Interviewer: The target is the sensor histidine kinase TodS: MTDDTRKPRILIVEDDEFSQDFISGALDTLAEVSIANSGEQALQKLSDTGQLPDLVVVDIVMYAMNGIEITRYIRHDLSEYKIPVFVLSSHADAAMERITYSAGATVVCKKGLSSQALLQRIRGLLDISFNPHS

The starting minibinder is: MLTKEEIVEEFKKAFKEHLKKFPGLLKAFKDPKYGATFLPAAAMGFAYNYADEVENGEEVVEVIKEVLKDPKSFEKFVKDVLKQ

A model of the two together, with the target as the first chain:
């Protein structure tokens, strides 16, 4: 019998090229990483239900348009898939954090983690939420 | 130095406070639509944030992960966390 496990797929929603490289570099040993550089591109990728990610990492911008809109789309339009949404935020205050959780984010984490810390957290989330035999 | 049981009890207290702070999470936690898969992931995510604030964070993460991965332990965890 062949081994039918697969690597998880992670969608990173991030418009800053340095942050894209940092996050993808931290996670590429764990997962197949895709990058969306805008909310529009993220929604395009999420509209293809044959290629859905197992986890989404989102950078929240000041107006929260990209991150919150994407989170709401996942929770309303893709609700049957139960995709965890990990939100990285450099500028979130308590009010923004409340809005983000109300939209359906799984966890909000401040930016500034080392690559090892980010990897550890994402691996832990996938241990809970991803079945490699699925 | 805390026992495994004491770690779980302290974590439950912290997570109760977290859910009070974020009513949207509490609502999702109670909603059968989001079910068992969302809530273990949300609690695990919080566990990492919580671990940054406590002395034995690495041990806390491993203890809580085991609780959240086991369906019986998770069911008890949910019941205890929702109890006032």
């Amino acid at each position: 019998m062949t081994d039918d496990t697969r690597k998880p797929r992670i969608l990173i929603v991030e418009d800053d090229e340095f942050s894209q490289d940092f996050i993808s570099g931290a996670l590429d040993t764990l997962a197949e990483v895709s990058i969306a550089n805008s909310g529009e591109q993220a929604l395009q990728k999420l509209s293809d239900t044959g290629q859905l990610p197992d986890l989404v990492v989102v950078d929240i911008v000041m107006y929260a348009m990209n991150g919150i809109e994407i989170t709401r789309y996942i929770r309303h339009d893709l609700s049957e898939y139960k995709i965890p949404v990990f939100v990285l935020s450099s500028h979130a205050d308590a009010a923004m954090e409340r809005i983000t959780y109300s939209a359906g984010a799984t966890v909000v984490c401040k930016k500034g983690l080392s690559s090892q810390a980010l990897l550890q957290r994402i691996r832990g989330l996938l241990d809970i939420s991803f079945n490699p035999h699925s | 130095m805390l026992t495994k049981e004491e770690i779980v009890e302290e974590f439950k207290k912290a997570f109760k406070e977290h859910l009070k702070k974020f009513p949207g999470l509490l609502k999702a936690f109670k909603d059968p639509k989001y079910g068992a898969t969302f809530l273990p992931a949300a609690a695990m995510g919080f566990a990492y944030n919580y671990a940054d604030e406590v002395e034995n964070g690495e041990e806390v993460v491993e203890v809580i992960k085991e609780v959240l991965k086991d369906p019986k332990s998770f069911e008890k965890f949910v019941k205890d966390v929702l109890k006032q």

Designer: Every structure and binding outcome discussed here comes from computation rather than experiment.

Interviewer: Is the interaction likely to be reinforced by the binder mutation N49K?

Designer: No, likely undermined, and severely. In binder helix 3, N49 hydrogen-bonds to the target's R121 and V108 backbone. The lysine variant cannot be placed reliably, perhaps because a long, positive side chain fits poorly beside that arginine.

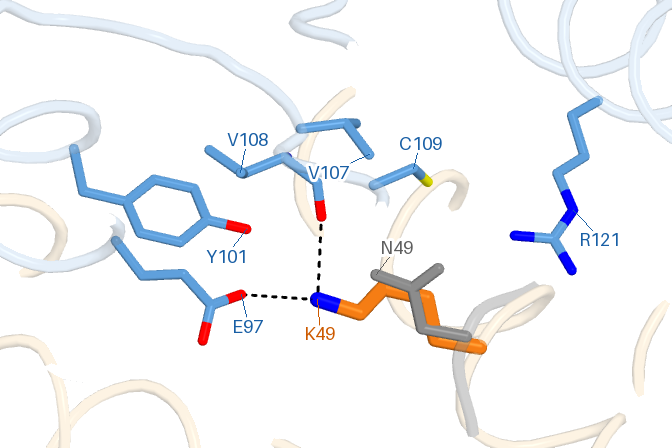
N49K near target V108 and R121, with the old side chain gray, the new one orange and target residues blue. The close-ups each come from a single predicted structure, whose polar contacts are dashed; the text goes by what most predictions agree on, which may be fewer bonds.

Interviewer: What is your verdict on A41L: a help, a hindrance, or neither?

Designer: A predicted hindrance. This helix 3 alanine only grazes target T106, L125 and I128, whereas leucine presses against P84, I128 and S129. The space may be too tight for it.

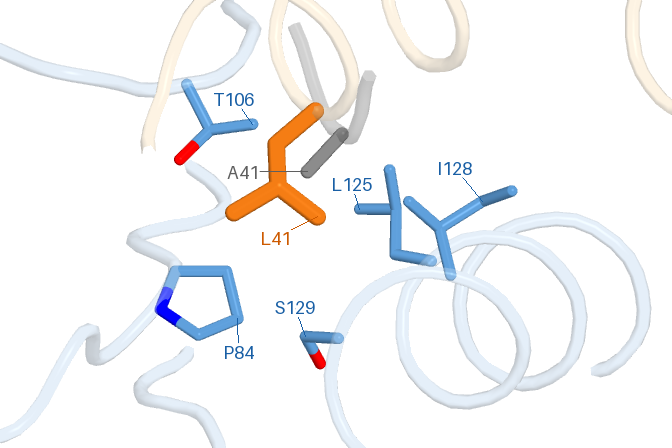
A41L among target P84, I128 and S129.

Interviewer: How does K69N alter the interaction?

Designer: The modelled interaction is diminished. The helix 4 lysine rests on target I128, which the shorter asparagine hardly reaches. Binder K65 also loses its salt bridge to target D127, so either loss could contribute.

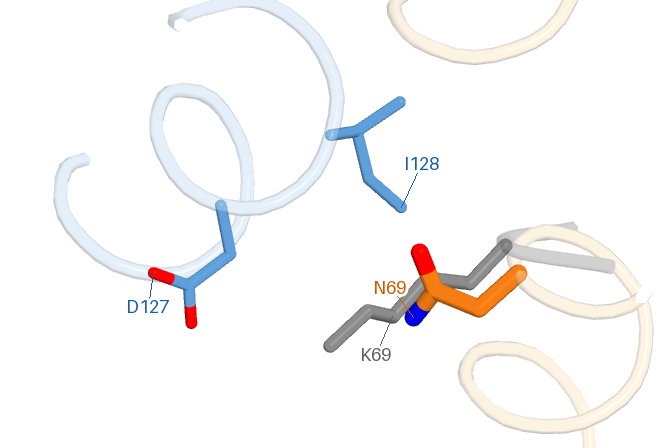
K69N beside target D127 and I128.

Interviewer: What does A28G do to binding?

Designer: It strengthens predicted binding and enters the parent sequence. Neither residue at this helix 2 position keeps contact with the target, so the effect is probably indirect. Binder Y34 gains packing against target Y81, while binder D52 and K69 gain salt bridges to target K111 and D127, respectively. Binder F38 leaves target R75, and binder K65 loses its bridge. Glycine may let the binder settle differently.

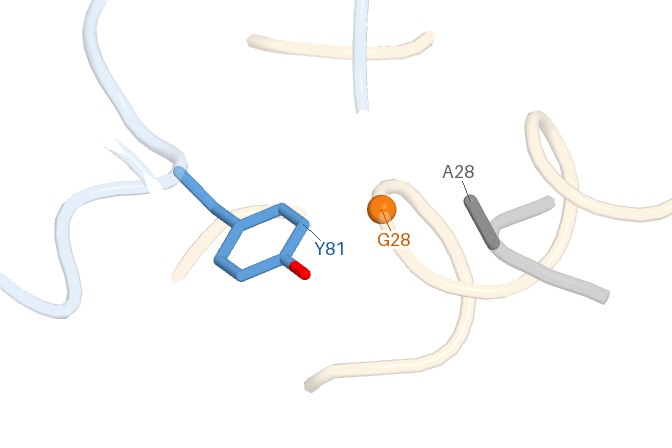
A28G with target Y81.

Interviewer: True or false: relative to the parent sequence, D52Y would favor binding.

Designer: False; it is expected to disfavor binding strongly. In helix 3, D52 forms salt bridges with target K111 and R121. Uncharged tyrosine makes neither and only brushes R121. Other contacts shift too, but the lost charge pairing is the likeliest cause.

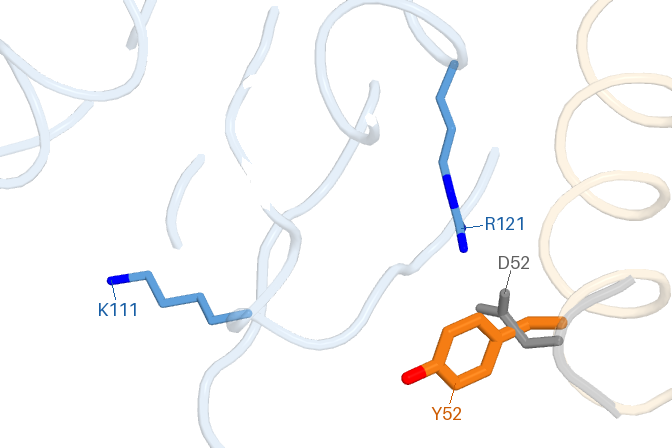
D52Y beside target K111 and R121.

Interviewer: Are T37E and M44P together likely to reinforce the interaction?

Designer: No, they likely undermine it badly. In helix 3, T37 lies against target K82, and M44 against target L125 and I128. The variant has no dependable bound arrangement. Proline may disrupt the helix, though neither mutation is tested alone.

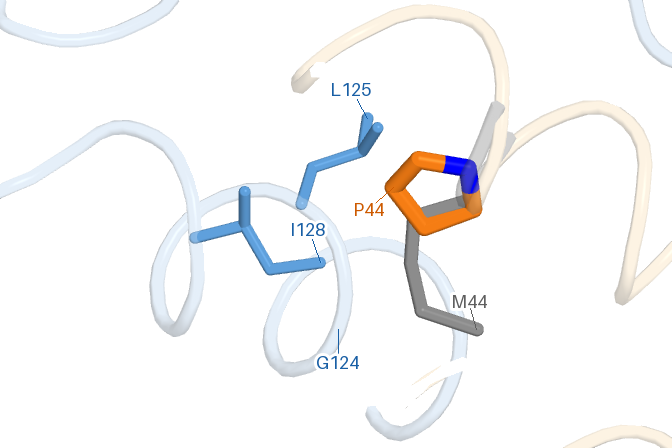
M44P near target G124, L125 and I128.

Interviewer: Is Y48W a help, a hindrance, or neither?

Designer: A large hindrance in the prediction. Y48, in helix 3, lies along target Q120, R121 and G124 and hydrogen-bonds to the Q120 backbone. Tryptophan loses that bond and the G124 contact, and contacts elsewhere fall away. Its larger ring, lacking a hydroxyl, seems a poor match for this target helix.

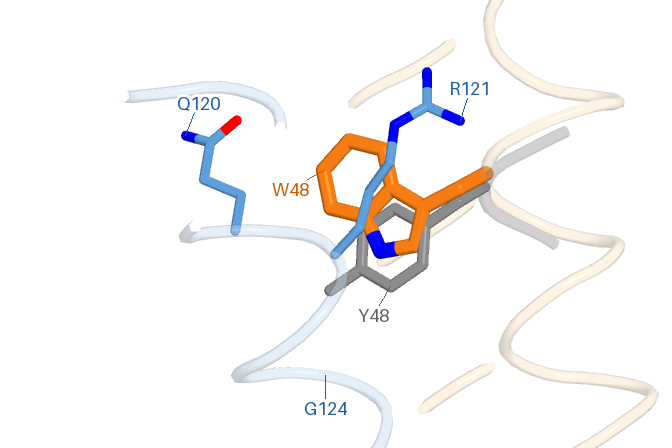
Y48W with target Q120, R121 and G124.

Interviewer: State how P40K alters the interaction.

Designer: The computed interaction is enhanced, and P40K joins A28G in the parent sequence. The helix 3 proline scarcely meets target I128, while lysine packs against it, plausibly through its long hydrocarbon stem. Binder D31 and F38 gain contact with target Y81, and F38 regains target R75. These gains apparently outweigh binder D52 losing target K111 and binder K69 leaving I128.

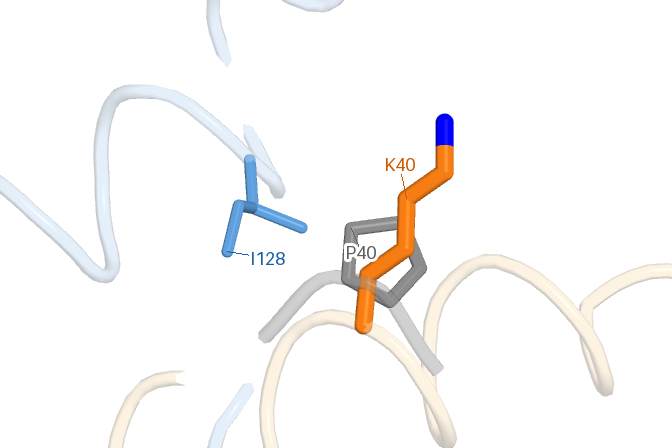
P40K beside target I128.

Interviewer: What does N49G do to binding?

Designer: Nothing notable; predicted binding holds steady, and the parent sequence keeps asparagine. Glycine gives up the hydrogen bonds to target V108 and R121, while binder K69 regains target I128. Those bonds therefore look dispensable, suggesting that lysine's trouble here is its bulk or charge.

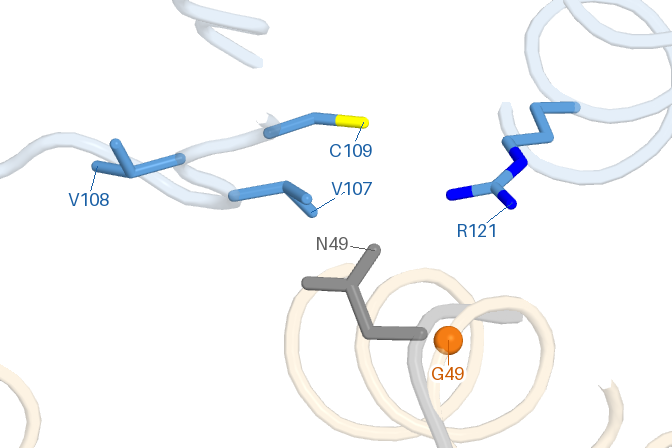
N49G near target V108 and R121.

Interviewer: True or false: T3S with L39A would favor binding.

Designer: True, as predicted, and both are carried forward. Position 3 is in a binder loop and position 39 in helix 3. Neither has lasting target contact before or after, so the contacts do not explain the gain, and neither mutation can take sole credit.

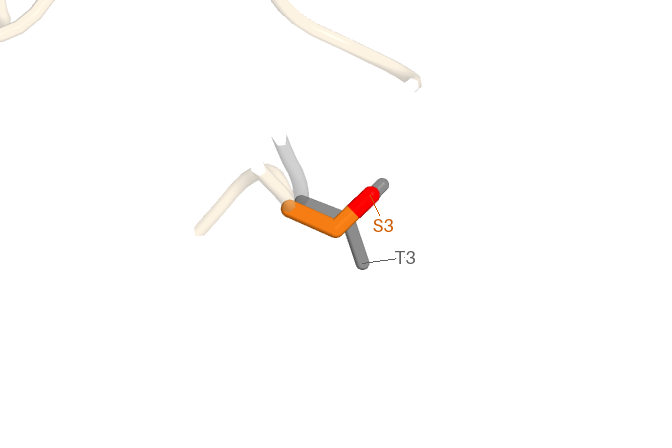
T3S, with no target residue close enough to draw.

Interviewer: Are G24D and K27E likely to reinforce the interaction?

Designer: No, they likely undermine it. In helix 2, aspartate packs against target S102, which glycine only skims, while glutamate loses lysine's faint contact with target Y81. Among other shifts, binder D31 and F38 also leave Y81. Disturbing that patch may be the cost, but the two mutations' effects are entangled.

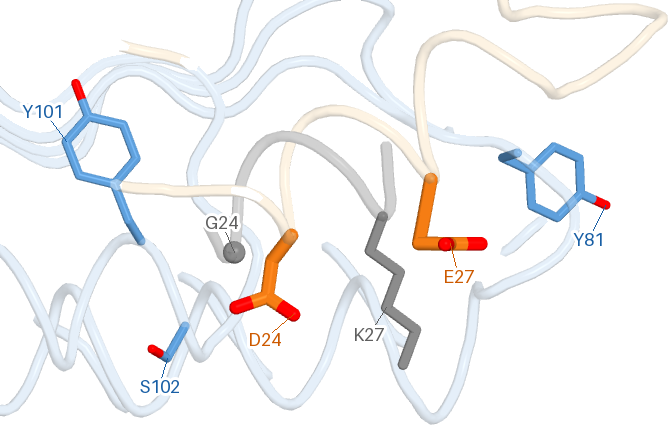
G24D and K27E near target Y81, Y101 and S102.

Interviewer: Your verdict on H18F with A41S?

Designer: Neither help nor hindrance is predicted, so neither is kept. In helix 1, phenylalanine rests on target Y101 just as histidine does. At binder position 41, serine trades alanine's packing on target P84 for light contacts around it. Roughly preserving size may be why the pair is tolerated.

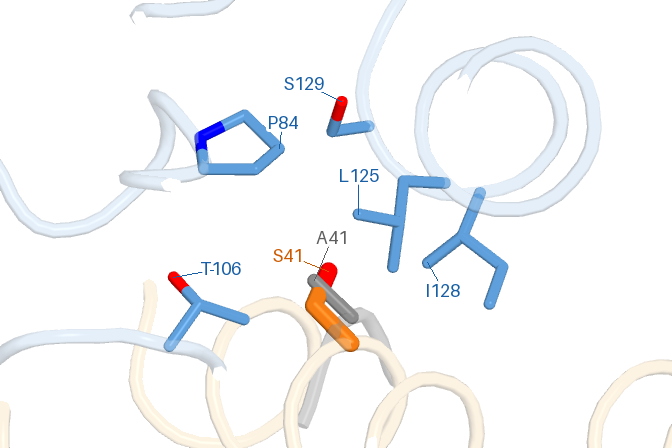
A41S among target P84, T106 and I128.

Interviewer: How does K27G alter the interaction?

Designer: It leaves the modelled interaction essentially unaltered and is not retained. Only a glancing contact with target Y81 disappears, suggesting that this helix 2 lysine contributes little.

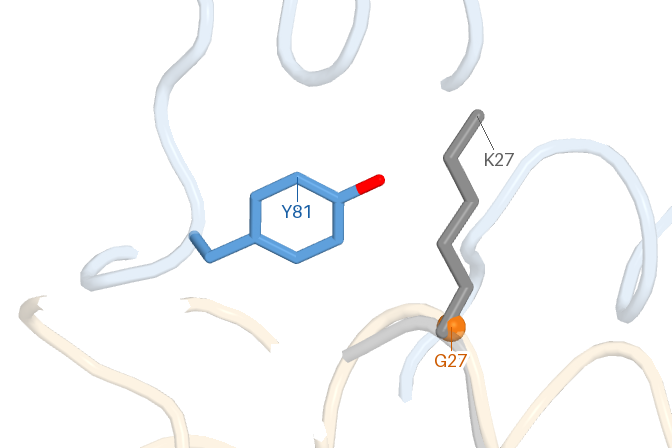
K27G near target Y81.

Interviewer: What does F38I do to binding?

Designer: It greatly weakens predicted binding. From helix 3, phenylalanine spans target R75, Y81 and T106. Isoleucine meets target K82 and P84 instead, and binder Y48 loses target G124. A shorter, branched side chain probably cannot cover the same surface as the flat ring.

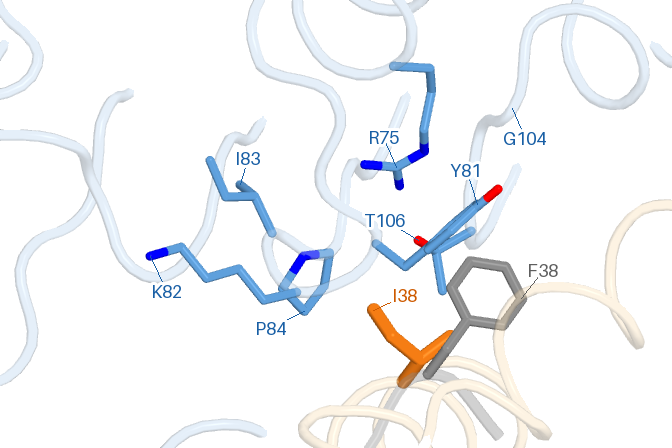
F38I among target R75, Y81, K82, P84 and T106.

Interviewer: True or false: K16R with G24D would favor binding.

Designer: False; the pair is expected to disfavor it. Position 16, in helix 1, has no stable target contact either way. Binder D24 adds packing and a hydrogen bond to target S102, so the contacts do not explain the decline. G24D is suspect because both variants containing it fare worse, but it never appears alone.

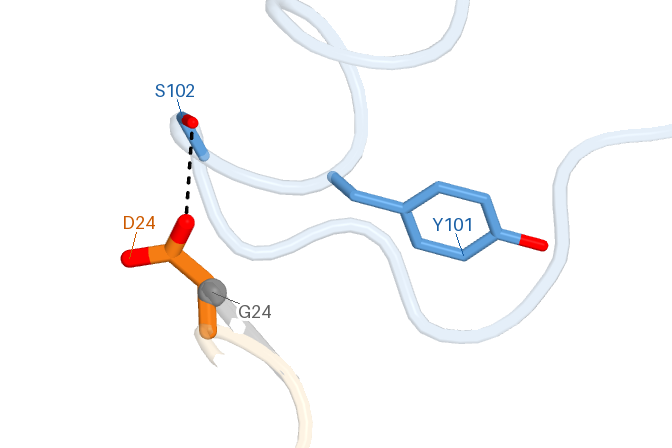
G24D beside target Y101 and S102.

Interviewer: Is K69H likely to reinforce the interaction?

Designer: No, it is likely left as is, and lysine stays. Histidine replaces the salt bridge to target D127 with a hydrogen bond and packs against D127 and I128. It may compensate by staying engaged where asparagine hardly reaches.

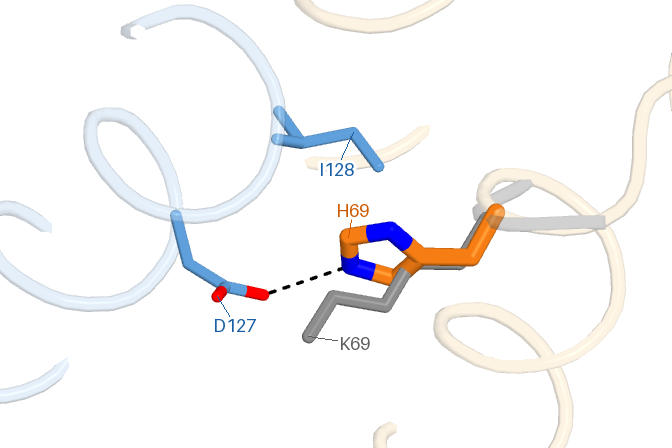
K69H with target D127 and I128.

Interviewer: Would Y34E help, hinder, or do neither?

Designer: It is predicted to hinder greatly. This loop tyrosine lies against target Y81 and K82. Glutamate hydrogen-bonds to their backbone and still touches Y81, but binder D31 and F38 both lose that residue. Removing the ring may loosen the cluster, and negative charge near target E80 could add a penalty.

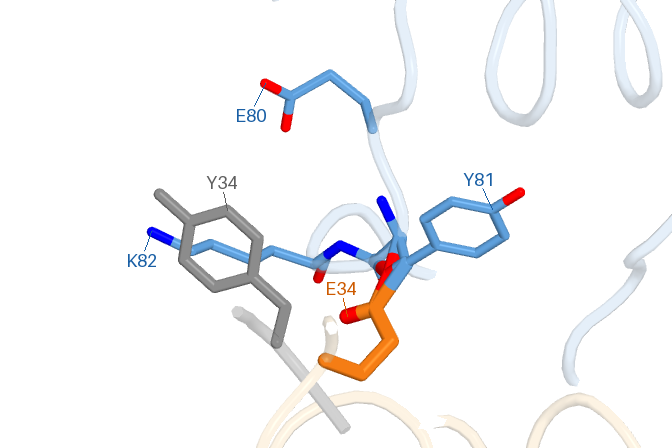
Y34E beside target E80, Y81 and K82.

Interviewer: State how E53D alters the interaction.

Designer: The computed interaction is about the same, so the parent sequence stands. The helix 3 glutamate has no persistent target contact, while aspartate forms a salt bridge with target K111. That pairing may do little more than repay the cost of displacing water.

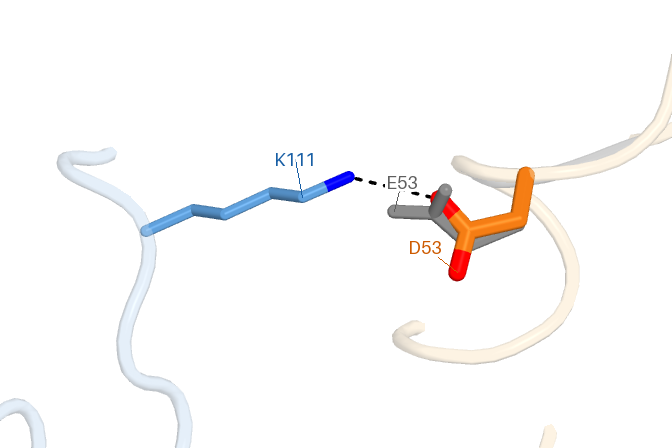
E53D near target K111.

Interviewer: What does Y34V do to binding?

Designer: It weakens predicted binding, though less than glutamate does. Valine keeps contact with target Y81 and K82 and adds E80, yet binder D31 and F38 again lose Y81. This supports the idea that tyrosine organizes its neighbors' packing.

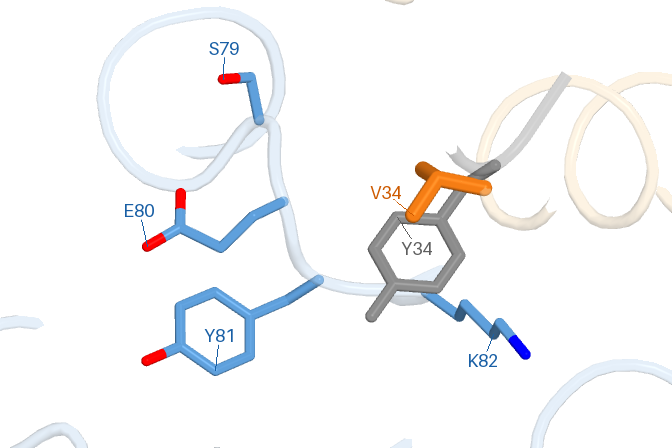
Y34V with target E80, Y81 and K82.

Interviewer: Which design is best overall?

Designer: The one carrying T3S, A28G, L39A and P40K. It is predicted to bind far better than the start, with a confidently modelled interface.

Its sequence is: MLSKEEIVEEFKKAFKEHLKKFPGLLKGFKDPKYGATFAKAAAMGFAYNYADEVENGEEVVEVIKEVLKDPKSFEKFVKDVLKQ

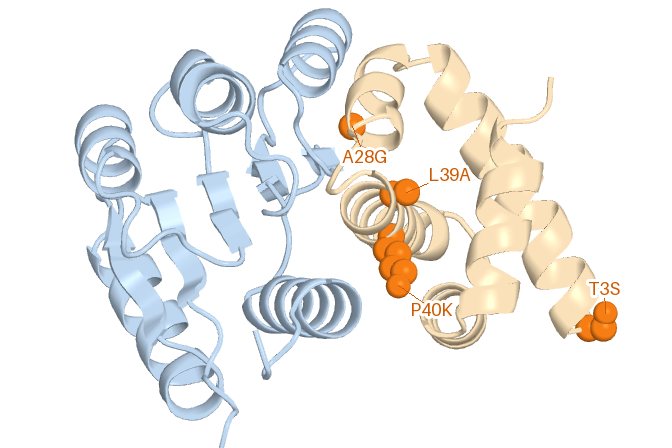
The final complex, with the target pale blue, the binder pale orange and side chains that differ from the start as orange spheres.

Interviewer: What does this target want from a binder?

Designer: The predictions favor aromatic rings at binder positions 34 and 38, covering the target patch around R75, Y81 and K82. They also favor tyrosine at 48 against target R121 and G124, and aspartate at 52 to pair with R121. Around target I128, they favor binder K40 and M44, with a small residue at 41 and a side chain at 69 that reaches target D127. Binder H18, F22 and L25 cover target Y101, though that patch is little tested. Glycine at 28 and the S3 and A39 pair appear to help indirectly.

They disfavor leucine at binder position 41, tryptophan at 48, lysine at 49, and losing the rings at 34 and 38 or the charge at 52. Proline at 44 and aspartate at 24 look risky, on evidence from paired mutations only. An added hydrogen bond or salt bridge does not guarantee better predicted binding, especially when the surrounding packing suffers.